Q: The target is an Xcc1710-like domain-containing protein from Alphaproteobacteria: MDITPHIRESQVVVDGYGDGGFRINGERREGGLIVLETEALSIPAVSMDDLTPAVLQPLVDRADVLDVVIFGTGARMAFLSPEVMELLDRHRIGFDPMDTGAACRSFNVLVTEDRRAAAVLLPV

The starting binder is an antibody Fv, numbered sequentially along each chain: VH: QVQLVQSGAEVKKPGASVKVSCKASGYTLTLDAIHWVRQAPGQRLEWMGWIDLNAGMTKYSQKFQGRVTITRDTSASTAYMELSSLRSEDTAVYYCAGEGSGDGSFFTLGYWGQGTLVTVSS VL: DIQMTQSPSTLSASVGDRVTITCRASQSIRNLLAWYQQKPGKAPKLLIYDASTLQSGVPSRFSGSGSGTEFTLTISSLQPDDFATYYCQQARRLPTTFGQGTKVEIK

Structure prediction before any mutation:
Amino acid sequence: MDITPHIRESQVVVDGYGDGGFRINGERREGGLIVLETEALSIPAVSMDDLTPAVLQPLVDRADVLDVVIFGTGARMAFLSPEVMELLDRHRIGFDPMDTGAACRSFNVLVTEDRRAAAVLLPV
Amino acid sequence: QVQLVQSGAEVKKPGASVKVSCKASGYTLTLDAIHWVRQAPGQRLEWMGWIDLNAGMTKYSQKFQGRVTITRDTSASTAYMELSSLRSEDTAVYYCAGEGSGDGSFFTLGYWGQGTLVTVSS
Amino acid sequence: DIQMTQSPSTLSASVGDRVTITCRASQSIRNLLAWYQQKPGKAPKLLIYDASTLQSGVPSRFSGSGSGTEFTLTISSLQPDDFATYYCQQARRLPTTFGQGTKVEIK
């Protein structure tokens, strides 16, 4: 008997990253993304300097169903700006910055474990 | 070309611990993560856990939770797997295996160490 | 855990034969399946990932197909170097899991 919950076909999986984008559920996406359990949203950000509160509005819109946001900050881990940290604190959203590859792996694991997580992924 | 070189074979008594090292060397391609996979005699490959080499995040198979610890030393390009409270059924070849940066699918194991035989006997 | 079942467990074949090995997942893994070759005393070697993508350096006589829950590995014309045990692996979720293996032996 298979006791593992079935993975829904609509569930986002990050299949790969590199060359300025990502492969999401088999489809190539260029540039930065916010990925959620069942959708991937393009954002106008390719570097940490582009991550402003306005760019992160989709996370704010979903604050009541998110516990943590993984930030893929590029080739190396970078700290979030105080402005972004204050936004996330204000909405009670936890955050964890790391390099983009680690973020993709972390997101894939967390959402298949029924964790309420999103990821903001900057391309490398 | 990336090469993974593991520490040598070990013989342990029940109740002991073992720590196996996995040193990465080579140029051109960096690894994103190291997995540990074991194979008991005549049995299938069994995943034990992994570590993301940059972020240090780990996950362990539920079967080994509480007995396995995976760590890395980034300055030495080395990952370690420690398995405690050894039993005779832990006798197996232990492999480290790597994911490359940005190529292939995640959790696909393109690079393998030579394996480390751990024998647990009284 | 997602269970992976291979068939056959053992297969006898001659050089030049077309060999087909199947792998079934207990739930859909889309195309996130890899195939490995293992010879006695050696580590596994990745042959195919994403169900059908050939790893660099792997001979073109190896091919993979399938999606969802049913997958095949085909060796179009078996060579002496191909007598080994073959494993499938699902890469969809952790714990990643392997099939029980298919031993390809000399007939």

Where do they meet?

A: The heavy chain covers a target helix bearing Arg105 and the neighboring strand around Asp15 and Tyr17. The light chain reaches the target's N-terminal loop, around Ile7 and Gln11. Every structure and binding outcome here is computed, not measured.

Q: What happens with glutamate in place of heavy Trp50 and tyrosine in place of heavy Gly104?

A: Predicted affinity decreases sharply. Trp50, in CDR-H2, originally lies against target Arg105, while Gly104, in CDR-H3, grazes target Asp15 and Arg23. The variant cannot be docked with confidence, so its contacts are unknown, and neither replacement can be singled out.

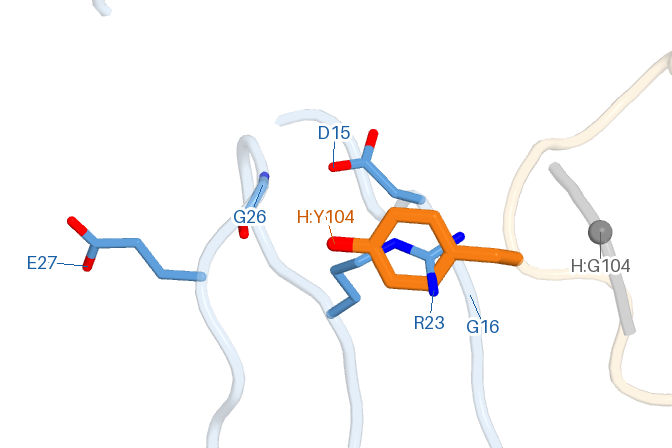
Tyrosine in place of heavy Gly104, overlaid on the earlier pose near target Asp15, Gly16 and Arg23, with the old side chain gray, the new orange and target residues blue. Throughout, dashed lines are the polar contacts of just the one model drawn; the text goes by what most predictions agree on, which may be fewer bonds.

Q: And leucine in place of heavy Glu99, in CDR-H3?

A: Predicted binding is weaker. The glutamate forms a salt bridge with target Arg105. Leucine makes no lasting contact and the binder docks differently, suggesting that the charge pair helps fix the orientation. The starting design remains the current lead.

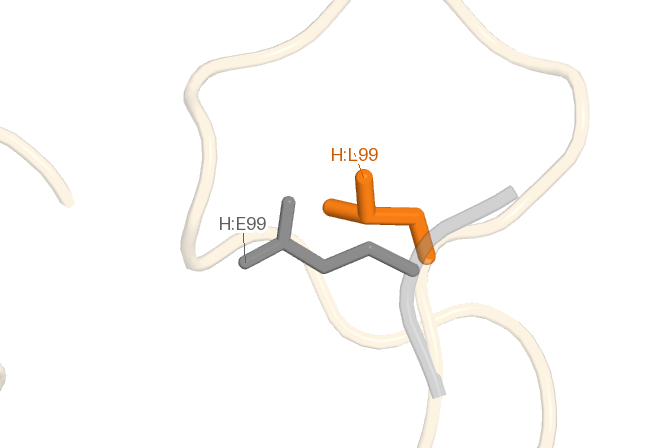
Leucine in place of heavy Glu99, with the old binder overlaid on the new pose and no target residue near enough to draw.

Q: How about glutamate in place of heavy Asp52, with glutamine in place of light Arg93?

A: This design ranks higher and becomes the current lead. In CDR-H2, Asp52 bridges to target Arg105 but sits near the like-charged target Asp99. The longer glutamate rests against target Ala102 and Arg105, without that bridge or the close repulsion. In CDR-L3, glutamine gives up the arginine's hydrogen bonds to the backbone of target Pro5 and Thr112, and nestles against Ile7 and Thr112. Relief of repulsion may help, but the credit cannot be divided.

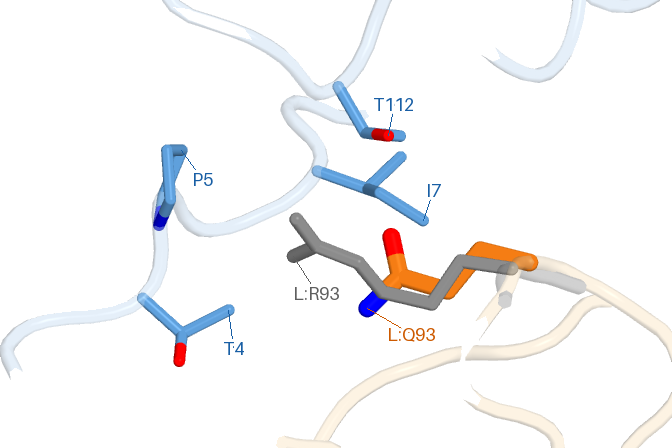
Glutamine in place of light Arg93, beside target Thr4, Pro5, Ile7 and Thr112.

Q: What about lysine in place of light Leu32 and phenylalanine in place of light Gln93?

A: The pair is predicted to bind more weakly. Leu32, in CDR-L1, only brushes target Val13 and Asp15. Lysine hydrogen-bonds to the Asp15 backbone but brings positive charge near target Arg23. Phenylalanine adds contact with target Val13, while neighboring light Arg92 loses its hold on target Ile7 and Gln11. Repulsion or crowding could be responsible.

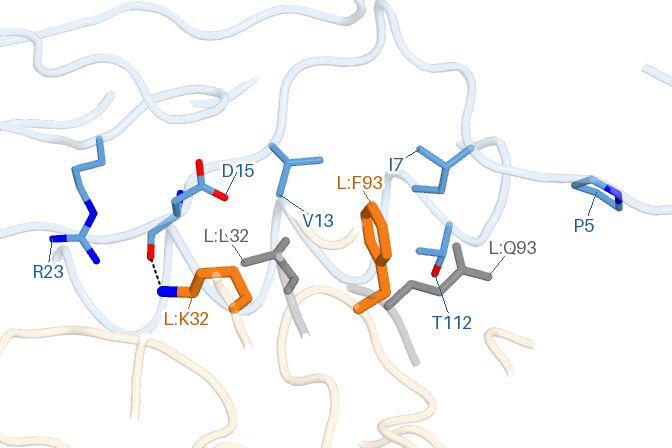
Phenylalanine in place of light Gln93 and lysine in place of light Leu32, near target Ile7, Val13, Asp15, Arg23 and Thr112.

Q: What does asparagine in place of light Arg30 do?

A: Predicted affinity is essentially unchanged. This CDR-L1 arginine pairs with target Asp15 and leans on target Asn25, whereas asparagine just skims Asn25. The salt bridge seems dispensable, perhaps because water competes for it. The replacement is not kept.

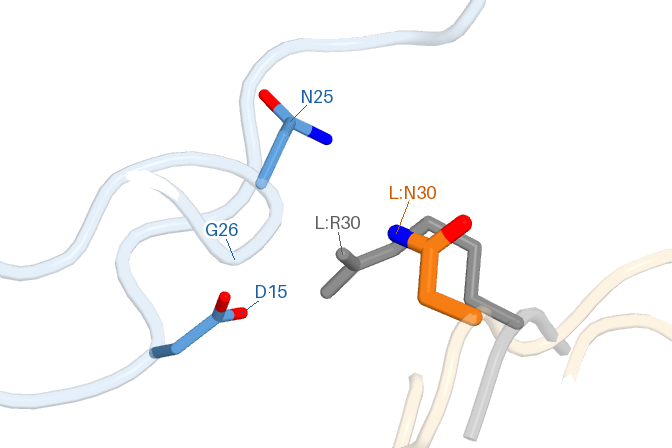
Asparagine in place of light Arg30, near target Asp15, Asn25 and Gly26.

Q: And threonine in place of heavy Gly104?

A: It ranks about level with the current lead, which stays. Both residues make only glancing contact with target Asp15 and Gly16, so a small side chain appears to fit without adding anything.

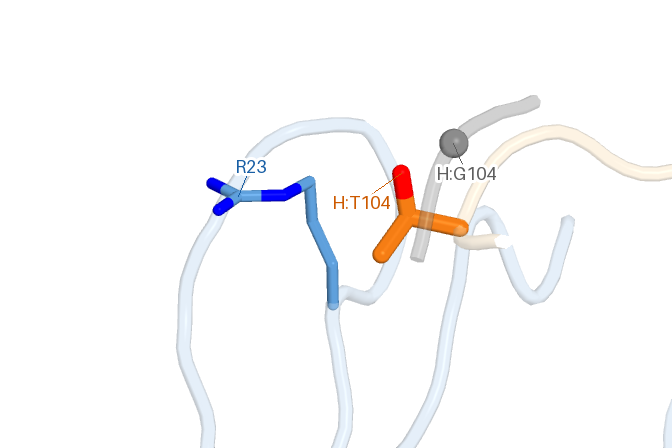
Threonine in place of heavy Gly104, near target Arg23.

Q: How does tryptophan in place of light Arg92 fare?

A: Predicted affinity decreases. The CDR-L3 arginine lies along target Ile7 and Val13 and hydrogen-bonds to target Gln11. Tryptophan keeps only the Val13 contact. A flexible chain with a polar tip probably serves this mixed surface better than a rigid ring.

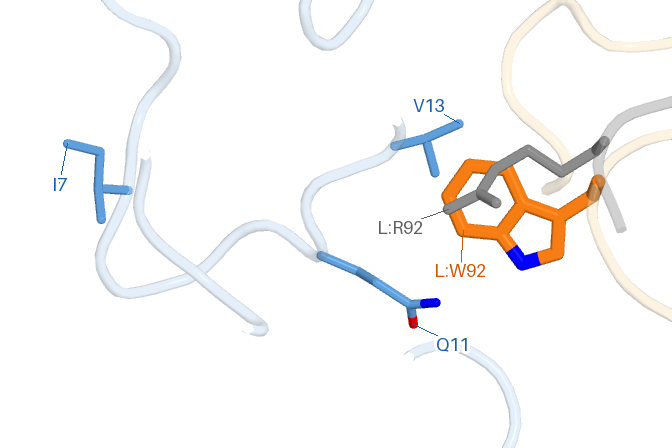
Tryptophan in place of light Arg92, beside target Ile7, Gln11 and Val13.

Q: What comes of asparagine in place of heavy Asp32 and phenylalanine in place of light Leu94?

A: Predicted binding is much weaker. Asp32, in CDR-H1, forms a salt bridge with target Arg105; neutral asparagine instead hydrogen-bonds to target Tyr17. In CDR-L3, the leucine's faint contact with target Val109 disappears with phenylalanine, and light Arg92 lets go of target Ile7 and Gln11. The lost charge is a plausible cause, though this trial does not isolate it.

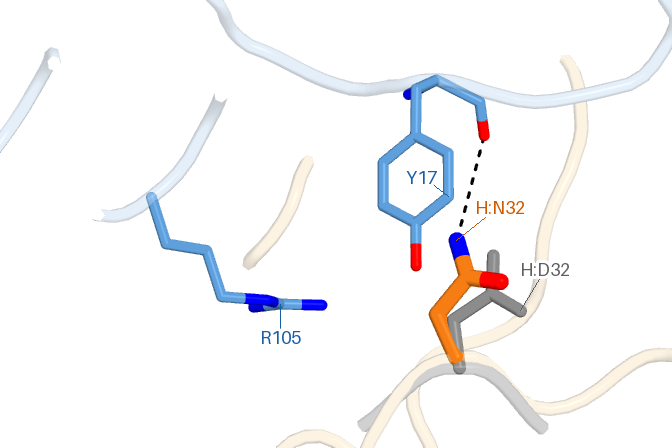
Asparagine in place of heavy Asp32, with the old binder overlaid on the new pose, near target Tyr17 and Arg105.

Q: What about glutamate in place of heavy Trp50 on its own?

A: It ranks lower than the current lead. The tryptophan covers target Arg105 and Val109. Glutamate gains a salt bridge to Arg105, but heavy Asp32 loses its own, and heavy Glu52 comes away from target Ala102 and Arg105. Another acid may simply compete for an arginine that already has partners.

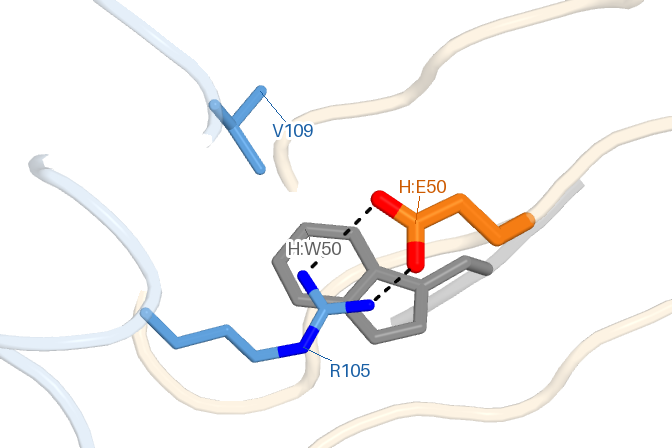
Glutamate in place of heavy Trp50, near target Arg105 and Val109.

Q: And glutamine in place of both heavy Phe106 and light Arg92?

A: Predicted affinity decreases. Phe106, in CDR-H3, sits between the target's strand and helix, touching Val14 through Tyr17, Cys104 and Arg105. Glutamine there offers just a hydrogen bond to target Asn108, and the light-chain glutamine retains none of Arg92's contacts. The heavy Glu99 salt bridge also goes, although heavy Glu52 gains one. Either replacement could account for the drop.

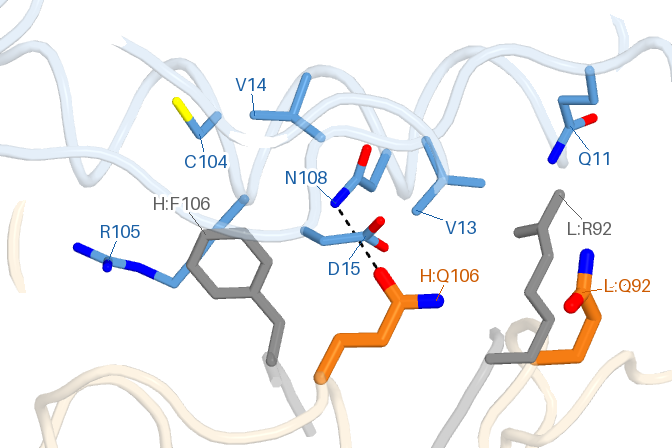
Glutamine in place of heavy Phe106 and light Arg92, near target Gln11, Val13, Val14, Cys104, Arg105 and Asn108.

Q: How about isoleucine in place of heavy Phe106?

A: This variant is predicted to bind more tightly and becomes the current lead. Isoleucine keeps nearly all the ring's contacts, and its backbone now hydrogen-bonds to that of target Asp15. Next door, heavy Ser105 bonds to target Arg23 and heavy Phe107 meets target Asn108. A compact, branched hydrophobe may let the loop settle closer to the strand.

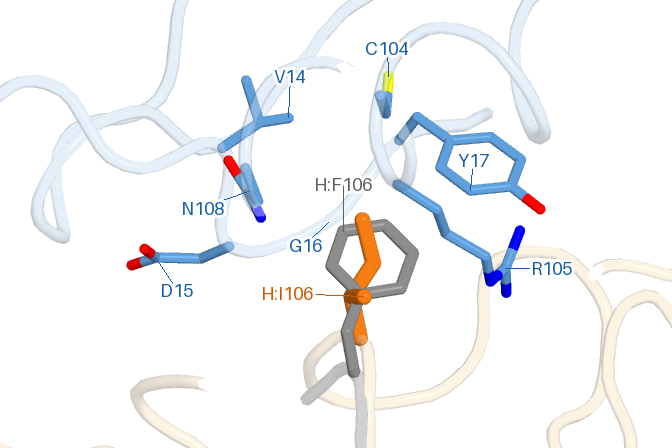
Isoleucine in place of heavy Phe106, among target Val14, Asp15, Tyr17, Cys104 and Arg105.

Q: What happens with tyrosine in place of heavy Asn54?

A: Predicted binding stays about the same, so the replacement is dropped. The CDR-H2 asparagine rests on target Asp99, which tyrosine hardly reaches. The larger ring apparently finds no useful surface.

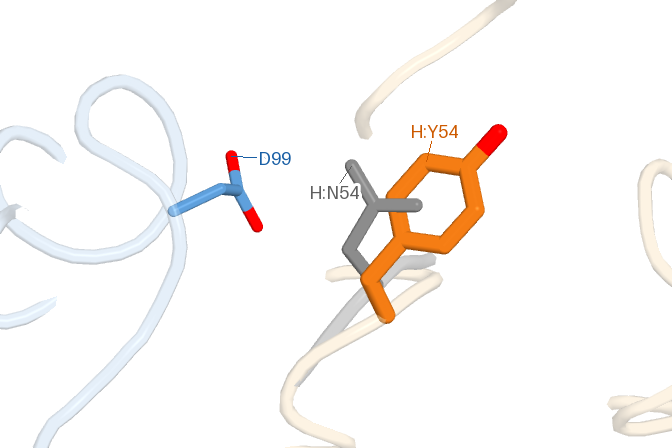
Tyrosine in place of heavy Asn54, near target Asp99.

Q: And arginine in place of light Gln27?

A: There is little change in predicted affinity, and the current lead stands. This CDR-L1 glutamine touches target Ile7 and hydrogen-bonds to its backbone, while arginine lies against target His6. Hydrogen bonds from light Ser28 and Arg92 to target Glu9 and Gln11 also vanish, so those bonds seem individually modest.

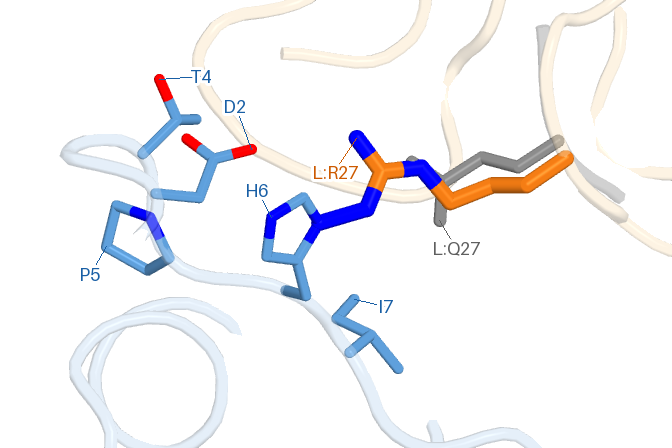
Arginine in place of light Gln27, near target Thr4, Pro5, His6 and Ile7.

Q: What does histidine in place of heavy Ile106 do?

A: The design ranks far lower. Histidine loses the isoleucine's snug fit and backbone bond, only grazing target Val13, Val14, Asp15 and Asn108. The binder shifts, breaking the links from heavy Asp32 to target Tyr17 and heavy Glu99 to target Arg105. Since phenylalanine fits here, polarity is a likelier problem than ring size.

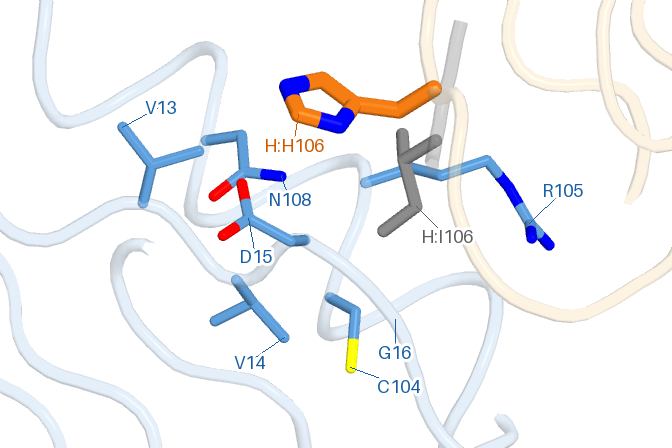
Histidine in place of heavy Ile106, near target Val14, Asp15, Cys104, Arg105 and Asn108.

Q: How does threonine in place of heavy Trp50 fare?

A: Predicted affinity increases, making this the current lead. The tryptophan's contacts with target Arg105 and Val109 go, as does heavy Asp32's salt bridge, and threonine has no consistent contact itself. However, heavy Ser101 now rests on target Tyr17, heavy Gly102 bonds to it backbone to backbone, and heavy Met57 moves onto target Met98. Removing bulk probably lets the loops reseat, without the extra charge that glutamate brings.

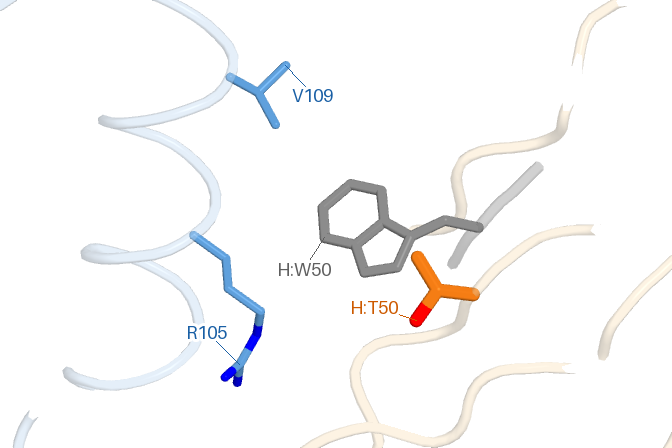
Threonine in place of heavy Trp50, near target Arg105 and Val109.

Q: And serine in place of heavy Asp32?

A: A large decrease in predicted affinity follows. The aspartate hydrogen-bonds to target Tyr17, which the shorter serine scarcely touches. Aspartate is favored even though it lies near target Asp99. The earlier asparagine variant also ranks far lower despite bonding to Tyr17, so charge may matter as well as reach, though that trial includes another replacement.

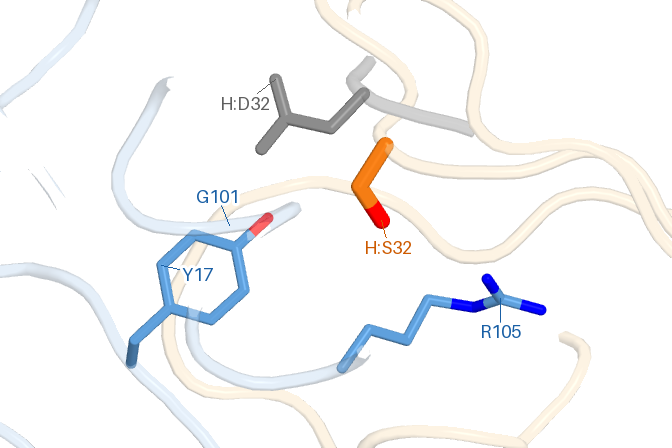
Serine in place of heavy Asp32, near target Tyr17, Gly101 and Arg105.

Q: Which design ranks highest overall?

A: The one with threonine in place of heavy Trp50, glutamate in place of heavy Asp52, isoleucine in place of heavy Phe106 and glutamine in place of light Arg93. It is predicted to bind much more tightly than the start, with a confidently modelled interface.

Its sequence is: VH: QVQLVQSGAEVKKPGASVKVSCKASGYTLTLDAIHWVRQAPGQRLEWMGTIELNAGMTKYSQKFQGRVTITRDTSASTAYMELSSLRSEDTAVYYCAGEGSGDGSIFTLGYWGQGTLVTVSS VL: DIQMTQSPSTLSASVGDRVTITCRASQSIRNLLAWYQQKPGKAPKLLIYDASTLQSGVPSRFSGSGSGTEFTLTISSLQPDDFATYYCQQARQLPTTFGQGTKVEIK

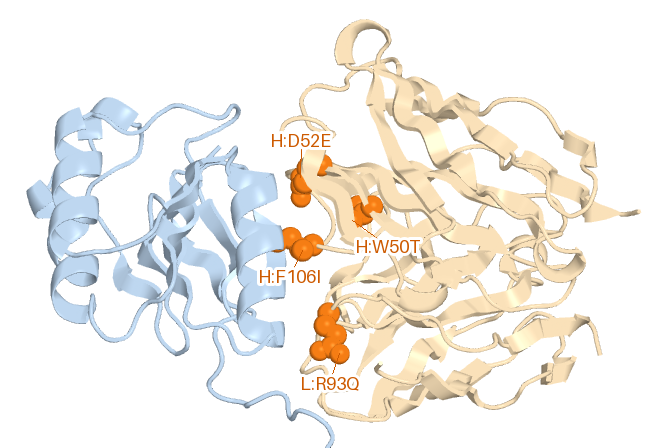
The whole final complex, with the target pale blue, the binder pale orange and side chains that differ from the start as orange spheres.

Q: What does this target want from a binder?

A: The predictions favor a compact hydrophobe at heavy 106, between the target's strand and helix, with CDR-H3 backbone bonds to target Asp15 and Tyr17. They favor glutamate at heavy 99 for target Arg105, aspartate at heavy 32 for target Tyr17, and a small neutral residue at heavy 50. Arginine at light 92 suits target Ile7 and Gln11, while heavy Glu52 and light Gln93 are supported only as a pair. Heavy 54 and 104 and light 27 and 30 tolerate the single replacements tried, without gain. The predictions argue against polar residues at heavy 106, an extra acid at heavy 50, tryptophan at light 92, and removing the acid at heavy 32 or 99.